# A nanobody against an HMA domain from Synergistales

The starting design is a 116-residue nanobody that lies against the strands and adjoining loops of an HMA domain-containing protein from Synergistales. All structures and binding effects described here are computational estimates that only experiments could confirm.

Target sequence: MPETGKKGGKAIMPLLVFSVPDMSCQHCVKRIREALSRAGVEADVSLETKTITTSANDPELIVRILDDAGYDALRQ

Starting nanobody: QVQLQESGGGLVQAGGSLRLSCVASGRISSSNAFVWFRQAPGKERKFVAAIRLGSIVYAESVKGRFTISRDNAKNTVHLQMNSLKPEDTAVYYCHSPDFALGLSYWGKGTQVTVSS

The predicted pose of the binder on its target:
């Protein structure tokens, strides 16, 4: 499988931020965390700000995971 | 245990500038993200800017006006805010998620007031 993206130095660490307007309760947070965890995605899920902050480097994957769980994610 | 403390807020005229600082103490990795949020009275906290080793994200409303930076030697994150508008008036909060532990840390906030 060919590699895509840059190789070499480690000057960049991935960072993505998403707004999740439909994150309205603690059950939403739990479902979102479980969905992200099942996909191996490390993330901070914050009900207070209705956001996800993640070290993942695949924004389309994040959108798909949340969509499958019933939530819209808007990349910032 | 991580503690965050913001400073640099104040009253400024529209068009002016402020520089916010967030000092992190305790055990914090240089690879942790730092995020600024802001909260206007009666509103939800909204994302402003985030930084993590070489990666920076800005909210659309602040792109070109705000600059986030990090001084790893001092474990400090700055938010340079230029061309301030009255709608930038808010309490600004520093936030640092710990992805590995599933914890997140918040500062107490610093007030920014932009008068017309």
């Amino acid at each position: 499988m060919p590699e895509t993206g840059k190789k070499g130095g480690k000057a960049i660490m991935p960072l993505l931020v998403f707004s999740v307007p439909d994150m309205s309760c603690q059950h939403c947070v739990k479902r979102i965390r479980e969905a992200l965890s099942r996909a191996g995605v490390e993330a901070d899920v914050s009900l207070e700000t209705k956001t996800i902050t993640t070290s993942a480097n695949d924004p389309e994957l994040i959108v798909r995971i949340l969509d499958d769980a019933g939530y819209d994610a808007l990349r910032q | 245990q991580v503690q965050l403390q913001e400073s640099g807020g104040g009253l400024v005229q529209a068009g002016g500038s402020l520089r916010l600082s967030c000092v992190a103490s305790g055990r914090i990795s240089s690879s942790n993200a730092f995020v600024w949020f802001r909260q206007a009275p009666g509103k939800e906290r909204k994302f402003v800017a985030a930084i993590r080793l070489g990666s920076i994200v800005y909210a659309e409303s602040v792109k070109g006006r705000f600059t986030i930076s990090r001084d790893n030697a001092k474990n400090t994150v700055h938010l340079q805010m230029n061309s301030l508008k009255p709608e930038d008036t808010a309490v600004y909060y520093c936030h640092s998620p710990d992805f590995a532990l599933g914890l997140s840390y918040w500062g107490k906030g610093t007030q920014v007031t932009v008068s017309s």

Residues are numbered sequentially along each chain, without an antibody numbering scheme. Target residues are labelled as such, and all others belong to the nanobody.

CDR2 meets the target's M13–L15 stretch, where R52, L53 and S55 form hydrogen bonds to the backbone and R52, S55 and V57 pack against target L15. In CDR3, H95 hydrogen-bonds to target D44, P97 rests on that same residue, and F99 spreads across target E42–D44 and T53–S55.

The framework also takes part. F37, R45 and W106 gather around target T49, F47 covers target V17 and Q76, and E44 forms a salt bridge with target K50. Each step below mutates the best design so far and is compared with it.

## The CDR2 and CDR3 contact patches

Step 1 combines S55F and F99T, and is predicted to be highly damaging. No reliable bound structure emerges. Phenylalanine lacks the hydroxyl that S55 offers to the backbone of target M13, while threonine is too small to cover the surface under F99. Either loss could be responsible.

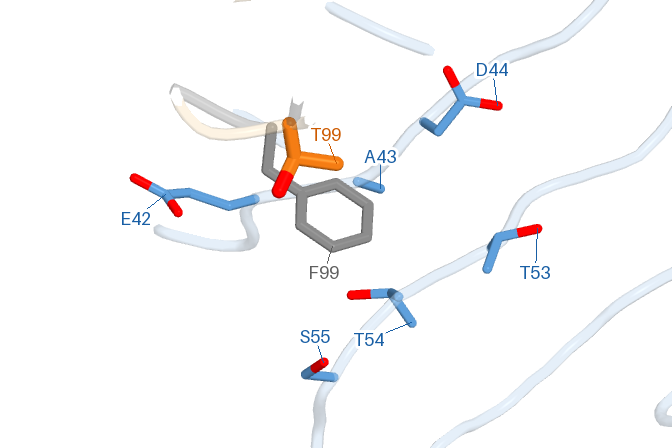
F99T is shown beside target E42–D44 and T53–S55, with the old side chain gray, the new one orange and target residues blue. In every panel, a dashed line is a polar contact in that particular model; the discussion ignores those that don't recur across predictions.

Step 2 introduces L103K in CDR3, which is predicted to be tolerated, with essentially no change in binding. Neither side chain makes a lasting contact with the target, which probably explains why a charge is accepted here. F99 loses its packing on target D44, and the starting design stays in place.

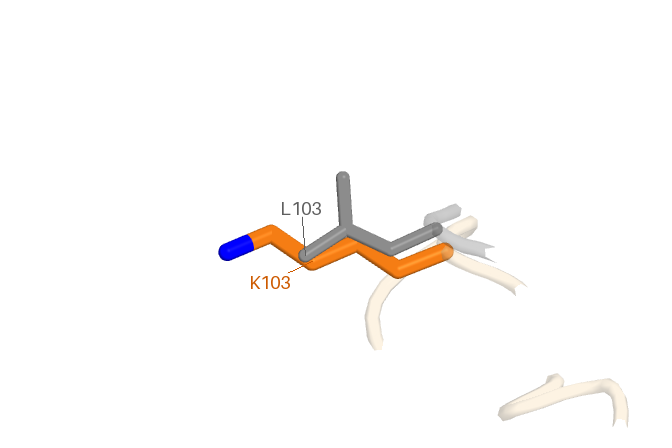
L103K is shown with no target residue near enough to draw.

Step 3 makes L53P, V57L and L103G, and predicted binding is weaker. The complex cannot be modelled with confidence. L53 had formed a backbone-to-backbone hydrogen bond with target M13, and proline, which has no amide hydrogen and restricts the chain, could disturb that pairing. A larger side chain against target L15 at position 57, or a more flexible CDR3, might also contribute.

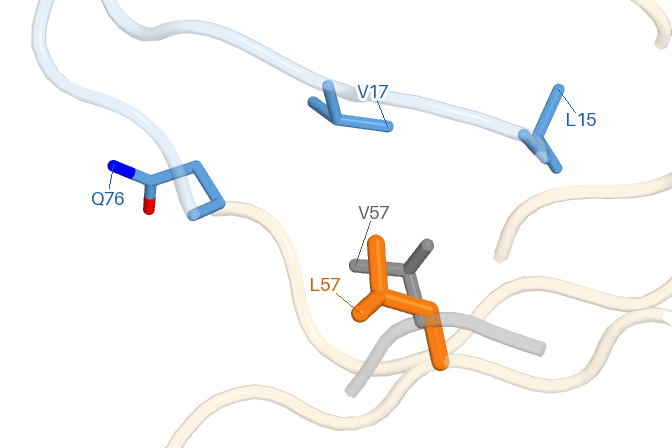
V57L is shown near target L15, V17 and Q76.

In step 4, R52H with L53N is computed to be unfavorable. H52 still packs on target L15 and gains a hydrogen bond to target S55, but the arginine's contacts with target M13 and P14 disappear. N53 only grazes target I12, losing both the packing and the backbone bond to target M13. The loop's looser hold on this stretch is a plausible cause.

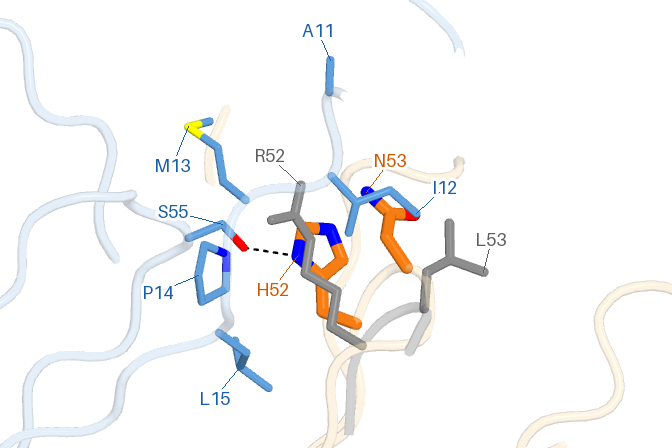
R52H and L53N are shown with target A11–L15 and S55.

Step 5 tests G54E alone, and the mutation is predicted to be damaging. G54 lightly brushes target A11 and I12, and the variant has no dependable pose. Glycine permits turn conformations that other residues find costly, so glutamate may strain CDR2 or crowd the adjacent target chain.

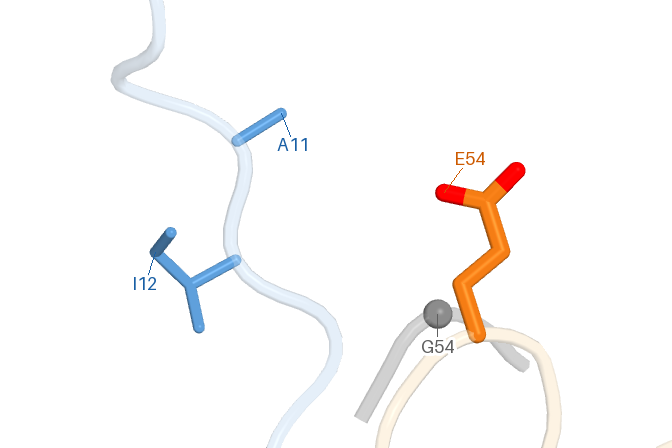
G54E is shown next to target A11 and I12.

## CDR3 around target D44

Step 6 pairs P97A with S104Y, and predicted binding is much stronger. A97 keeps the packing on target D44. Where S104 scarcely reached that residue, Y104 packs against it and hydrogen-bonds to the backbone of target A43, although F37 loses contact with target T51. The gain could come from the tyrosine's reach, from relieving proline's constraint on the loop, or from both.

Both mutations are carried forward. In this new best design so far, CDR2 sits a little differently: R52 packs on target L15 and hydrogen-bonds to target S55, L53 rests on target I12, and the nanobody's S55 bonds to the backbone of target L15.

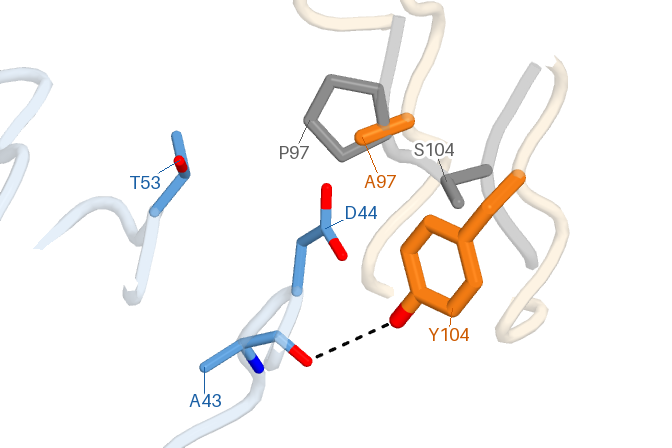
S104Y and P97A are shown with target A43, D44 and T53.

## CDR2 and its surroundings near target L15

Step 7 makes the single mutation R52G, which is computed to be strongly unfavorable. Glycine hardly reaches target L15 and cannot make the side-chain hydrogen bond to target S55. A33 now packs on target L15, but A97 loses target D44 and F99 loses target E42. Arginine's long, polar-tipped side chain therefore seems to support both its own contacts and the seating of CDR3.

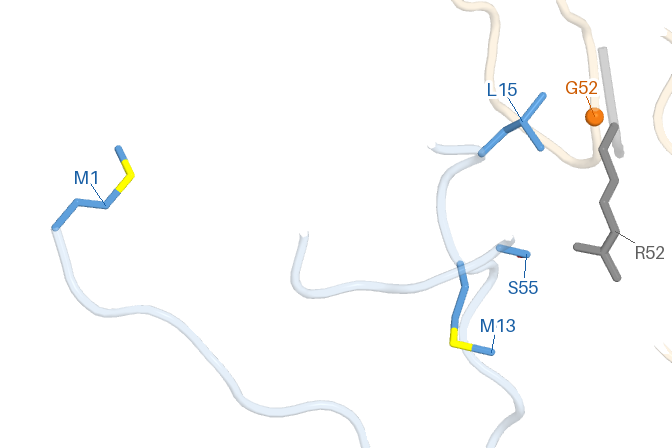
R52G is shown with target M1, M13, L15 and S55.

With L53H in step 8, predicted binding is weaker. Histidine packs on target I12 just as leucine does, so the contacts offer no clear explanation. An aliphatic side chain may simply suit an isoleucine neighbor better than a polar ring does.

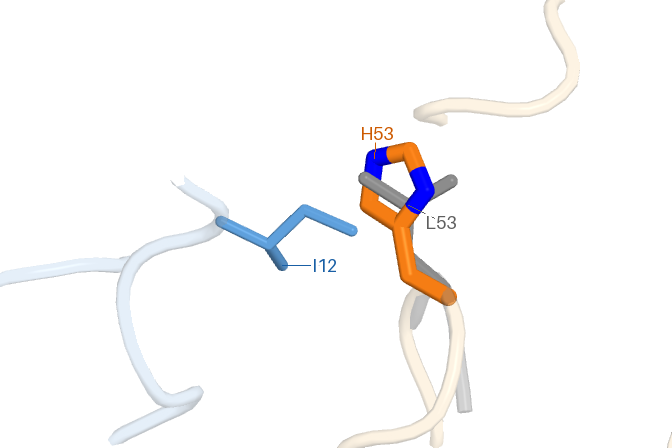
L53H is shown beside target I12.

Step 9 joins R52L to A97T and is predicted to be severely damaging. The variant finds no convincing pose. Leucine could in principle pack on target L15, but it has no polar group for target S55. Threonine also adds a branched side chain where alanine lay against target D44, so the loss cannot be assigned to one site.

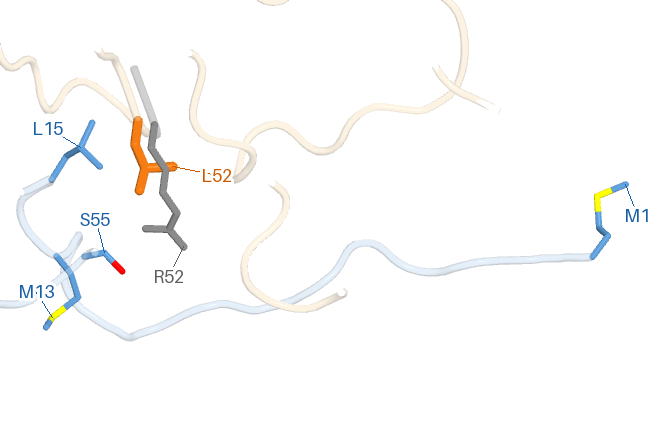
R52L is shown among target M1, M13, L15 and S55.

In step 10, the combination of R52Q, L53G and S55Q is computed to be very unfavorable. Q52 retains packing on target L15 but loses the bond to target S55, and G53 has almost no contact with target I12. Q55 bonds to the backbone of target M13 and L15, and packs on target P14 instead of L15. H95 and F99 also gain packing, on target D44 and S55 respectively. These additions apparently cannot make up for what CDR2 gives away.

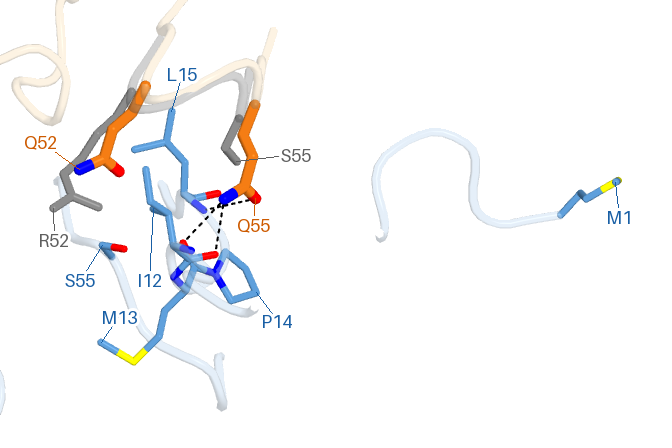
S55Q and R52Q are shown with target M1, I12–L15 and S55.

Step 11 combines R52G with Y58L, and predicted binding is much weaker. As in step 7, glycine gives up the bond to target S55 and most contact with target L15, A33 picks up that leucine, and F99 loses target E42. L58 drops the tyrosine's faint contact with target Q76. Since R52G alone produces a large predicted loss, this step says little about position 58.

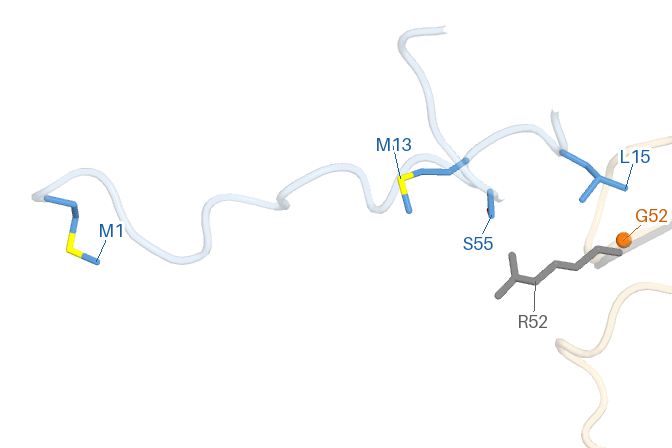
R52G is shown near target M1, M13, L15 and S55.

Step 12 introduces R52Y, S55Y and Y58W, a set predicted to be highly damaging. No trustworthy pose is obtained. R52 and S55 had both packed on target L15 while making hydrogen bonds, and rigid rings may fit poorly in their places. Any effect of the larger ring at position 58, near target Q76, cannot be separated out.

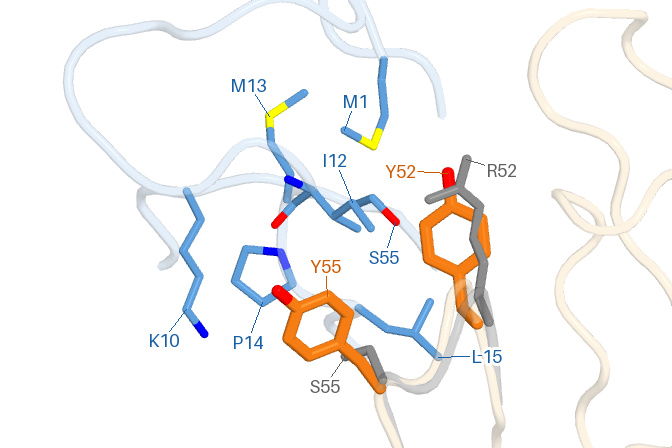
S55Y and R52Y, with the variant laid onto the earlier design's pose, are shown near target M1, K10, I12–L15 and S55.

For A50E with A97P in step 13, the computed effect is strongly unfavorable. The binding mode becomes uncertain. A50 sits at the fringe of target L15 and V17, where a glutamate would probably push a charge against hydrophobic side chains. The return to proline beside target D44 also undoes part of step 6 and may share the cost.

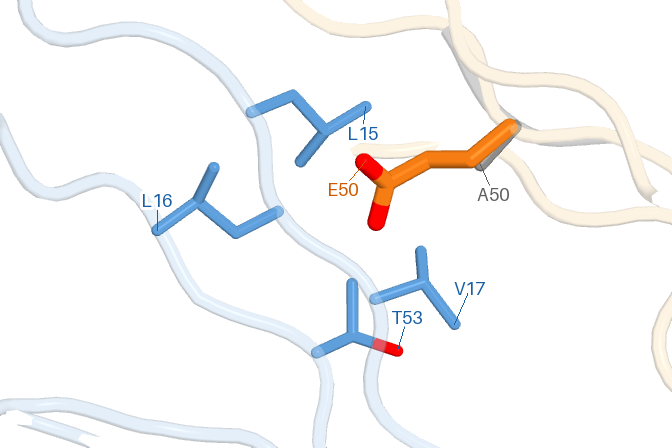
A50E, with the variant laid onto the earlier design's pose, is shown against target L15–V17 and T53.

Step 14 makes R52K and S55D, and predicted binding is weaker. Both new residues still pack on target L15, K52 hydrogen-bonds to target S55, and D55 bonds to the backbone of target L15. These unchanged partners leave the loss unexplained. Lysine's different bonding geometry, or the cost of partly burying an aspartate, are possibilities.

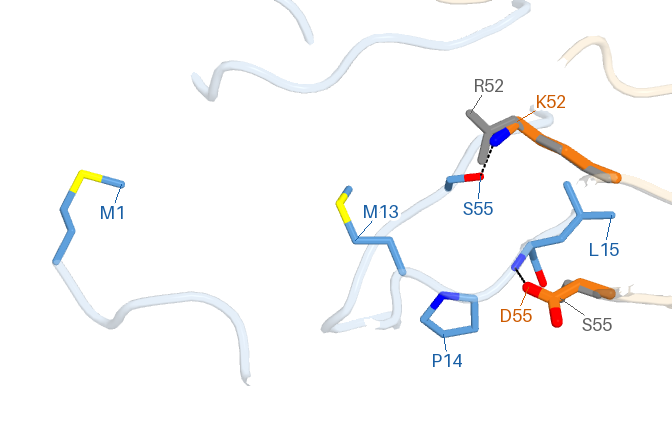
S55D and R52K are shown with target M1, M13–L15 and S55.

## CDR3 and the neighboring loops

Step 15 brings together V35Y in CDR1, F99S and Y104E, and is predicted to be severely damaging. The nanobody shifts on the target. Y35 packs on and hydrogen-bonds to target T53, which valine only brushed, but S99 replaces phenylalanine's broad packing with a hydrogen bond to target D44. E104 leaves target A43 and D44, bonds to target S46 and lies against the like charge of target E48.

W106 gains a bond to target E48, while the E44 salt bridge to target K50 and the R45 packing on target T49 are lost. The new polar contacts seem a poor exchange for lost packing and added repulsion.

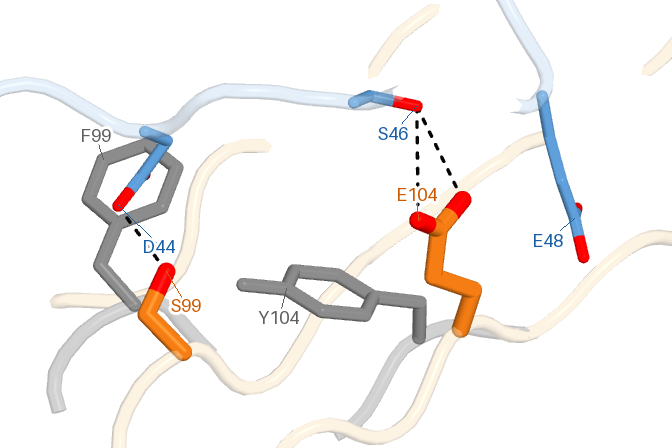
F99S and Y104E, with the old binder laid onto the new pose, are shown with target D44, S46 and E48.

Step 16 changes only one CDR3 residue, D98H, and is predicted to be advantageous. Neither residue holds a steady contact with the target. Y104 even loses its contacts with target A43 and D44, and E44 stops packing on target K50, so direct contacts do not account for the gain. Removing a negative charge from a loop that faces target E42 and D44 may help, or the loop's conformational preference may change. D98H is carried forward.

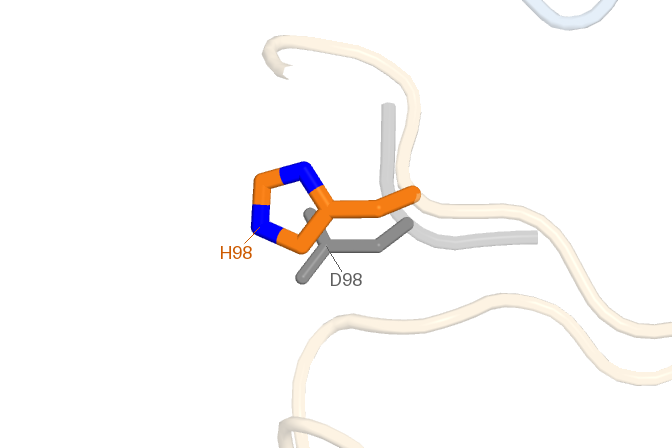
D98H is shown with no target residue within drawing distance.

In step 17, S55E with A97P is computed to be unfavorable. E55 packs on target I12 and P14, giving up serine's packing and backbone hydrogen bond at target L15. P97 still rests on target D44, and F99 gains contact with target S55. The lost hold on target L15 is a likely contributor, though the proline may matter too.

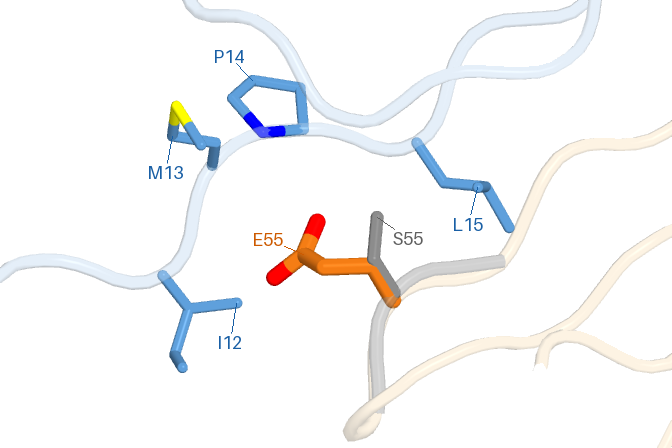
S55E is shown along target I12–L15.

Step 18 combines S55F, H95K and F99R, and predicted binding is far weaker. The variant cannot be placed reliably on the target. The mutations remove serine's hydroxyl beside target L15, the histidine bonded to target D44 and the broadly packed ring of F99. Positive charges might seem well matched to target E42 and D44, but here they do not compensate.

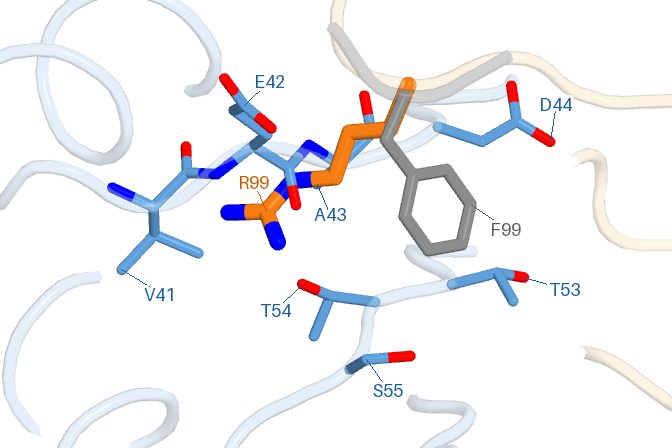
F99R, with the variant laid onto the earlier design's pose, is shown near target V41–D44 and T53–S55.

Step 19 makes S31D, H95Y and Y104S, which together are computed to be favorable. Y95 keeps the hydrogen bond to target D44 and adds packing against it, while F99 loses contact with target L15. Position 31 in CDR1 has no stable target contact before or after. Y104 had already disengaged, and the restored serine just skims target D44. The closer fit of Y95 is the most visible explanation, although it is not tested alone. All three mutations are kept.

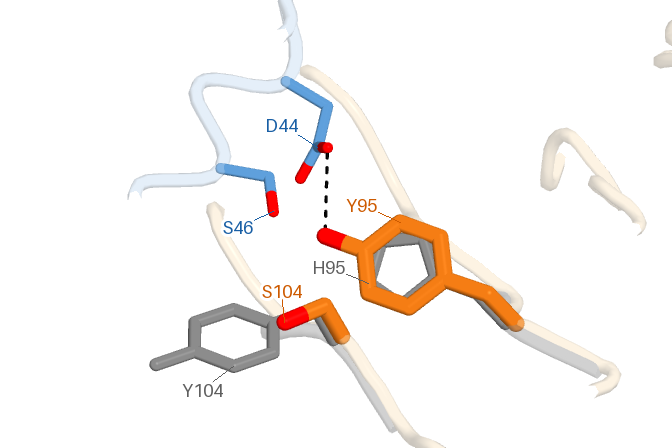
H95Y and Y104S are shown with target D44 and S46.

## What the target wants from a binder

The design from step 19 is the best overall, with a confidently modelled interface and much stronger predicted binding than the start. It carries S31D, H95Y, P97A and D98H, with position 104 back to serine.

Final nanobody: QVQLQESGGGLVQAGGSLRLSCVASGRISSDNAFVWFRQAPGKERKFVAAIRLGSIVYAESVKGRFTISRDNAKNTVHLQMNSLKPEDTAVYYCYSAHFALGLSYWGKGTQVTVSS

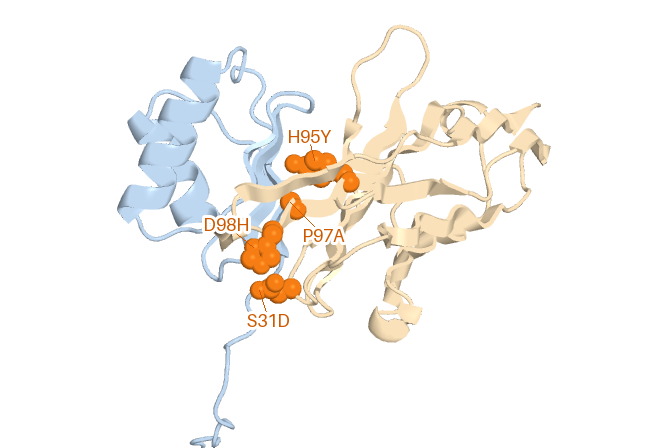
The whole final complex is shown with the target pale blue, the nanobody pale orange and the side chains that differ from the start as orange spheres.

Around target L15, the predictions favor arginine at 52 to pack and reach target S55, a small serine at 55 to bond to the backbone, and valine at 57 for hydrophobic contact. Leucine at 53 and glycine at 54 are worth keeping, since single replacements at each weaken predicted binding.

Around target D44, they favor a tyrosine at 95 that both packs and hydrogen-bonds, a small alanine at 97, and phenylalanine at 99 spanning target E42–D44, T53 and T54. The evidence for these three comes from combined mutations. Histidine is preferred to aspartate at 98 despite having no steady contact, position 103 accepts lysine, and tyrosine at 104 is dispensable in the final design. The framework aromatics, never varied, complete the interface, with F37 and W106 on target T49 and F47 on target V17 and Q76.

The predictions argue against removing the side chain of R52. With less certainty, they also discourage bulky or acidic residues at 55, loss of the ring at 99, and negative charge beside target L15, V17 or E48. Extra hydrogen bonds are not enough in themselves: the favored designs preserve packing on both target L15 and target D44, with polar groups placed to complement it.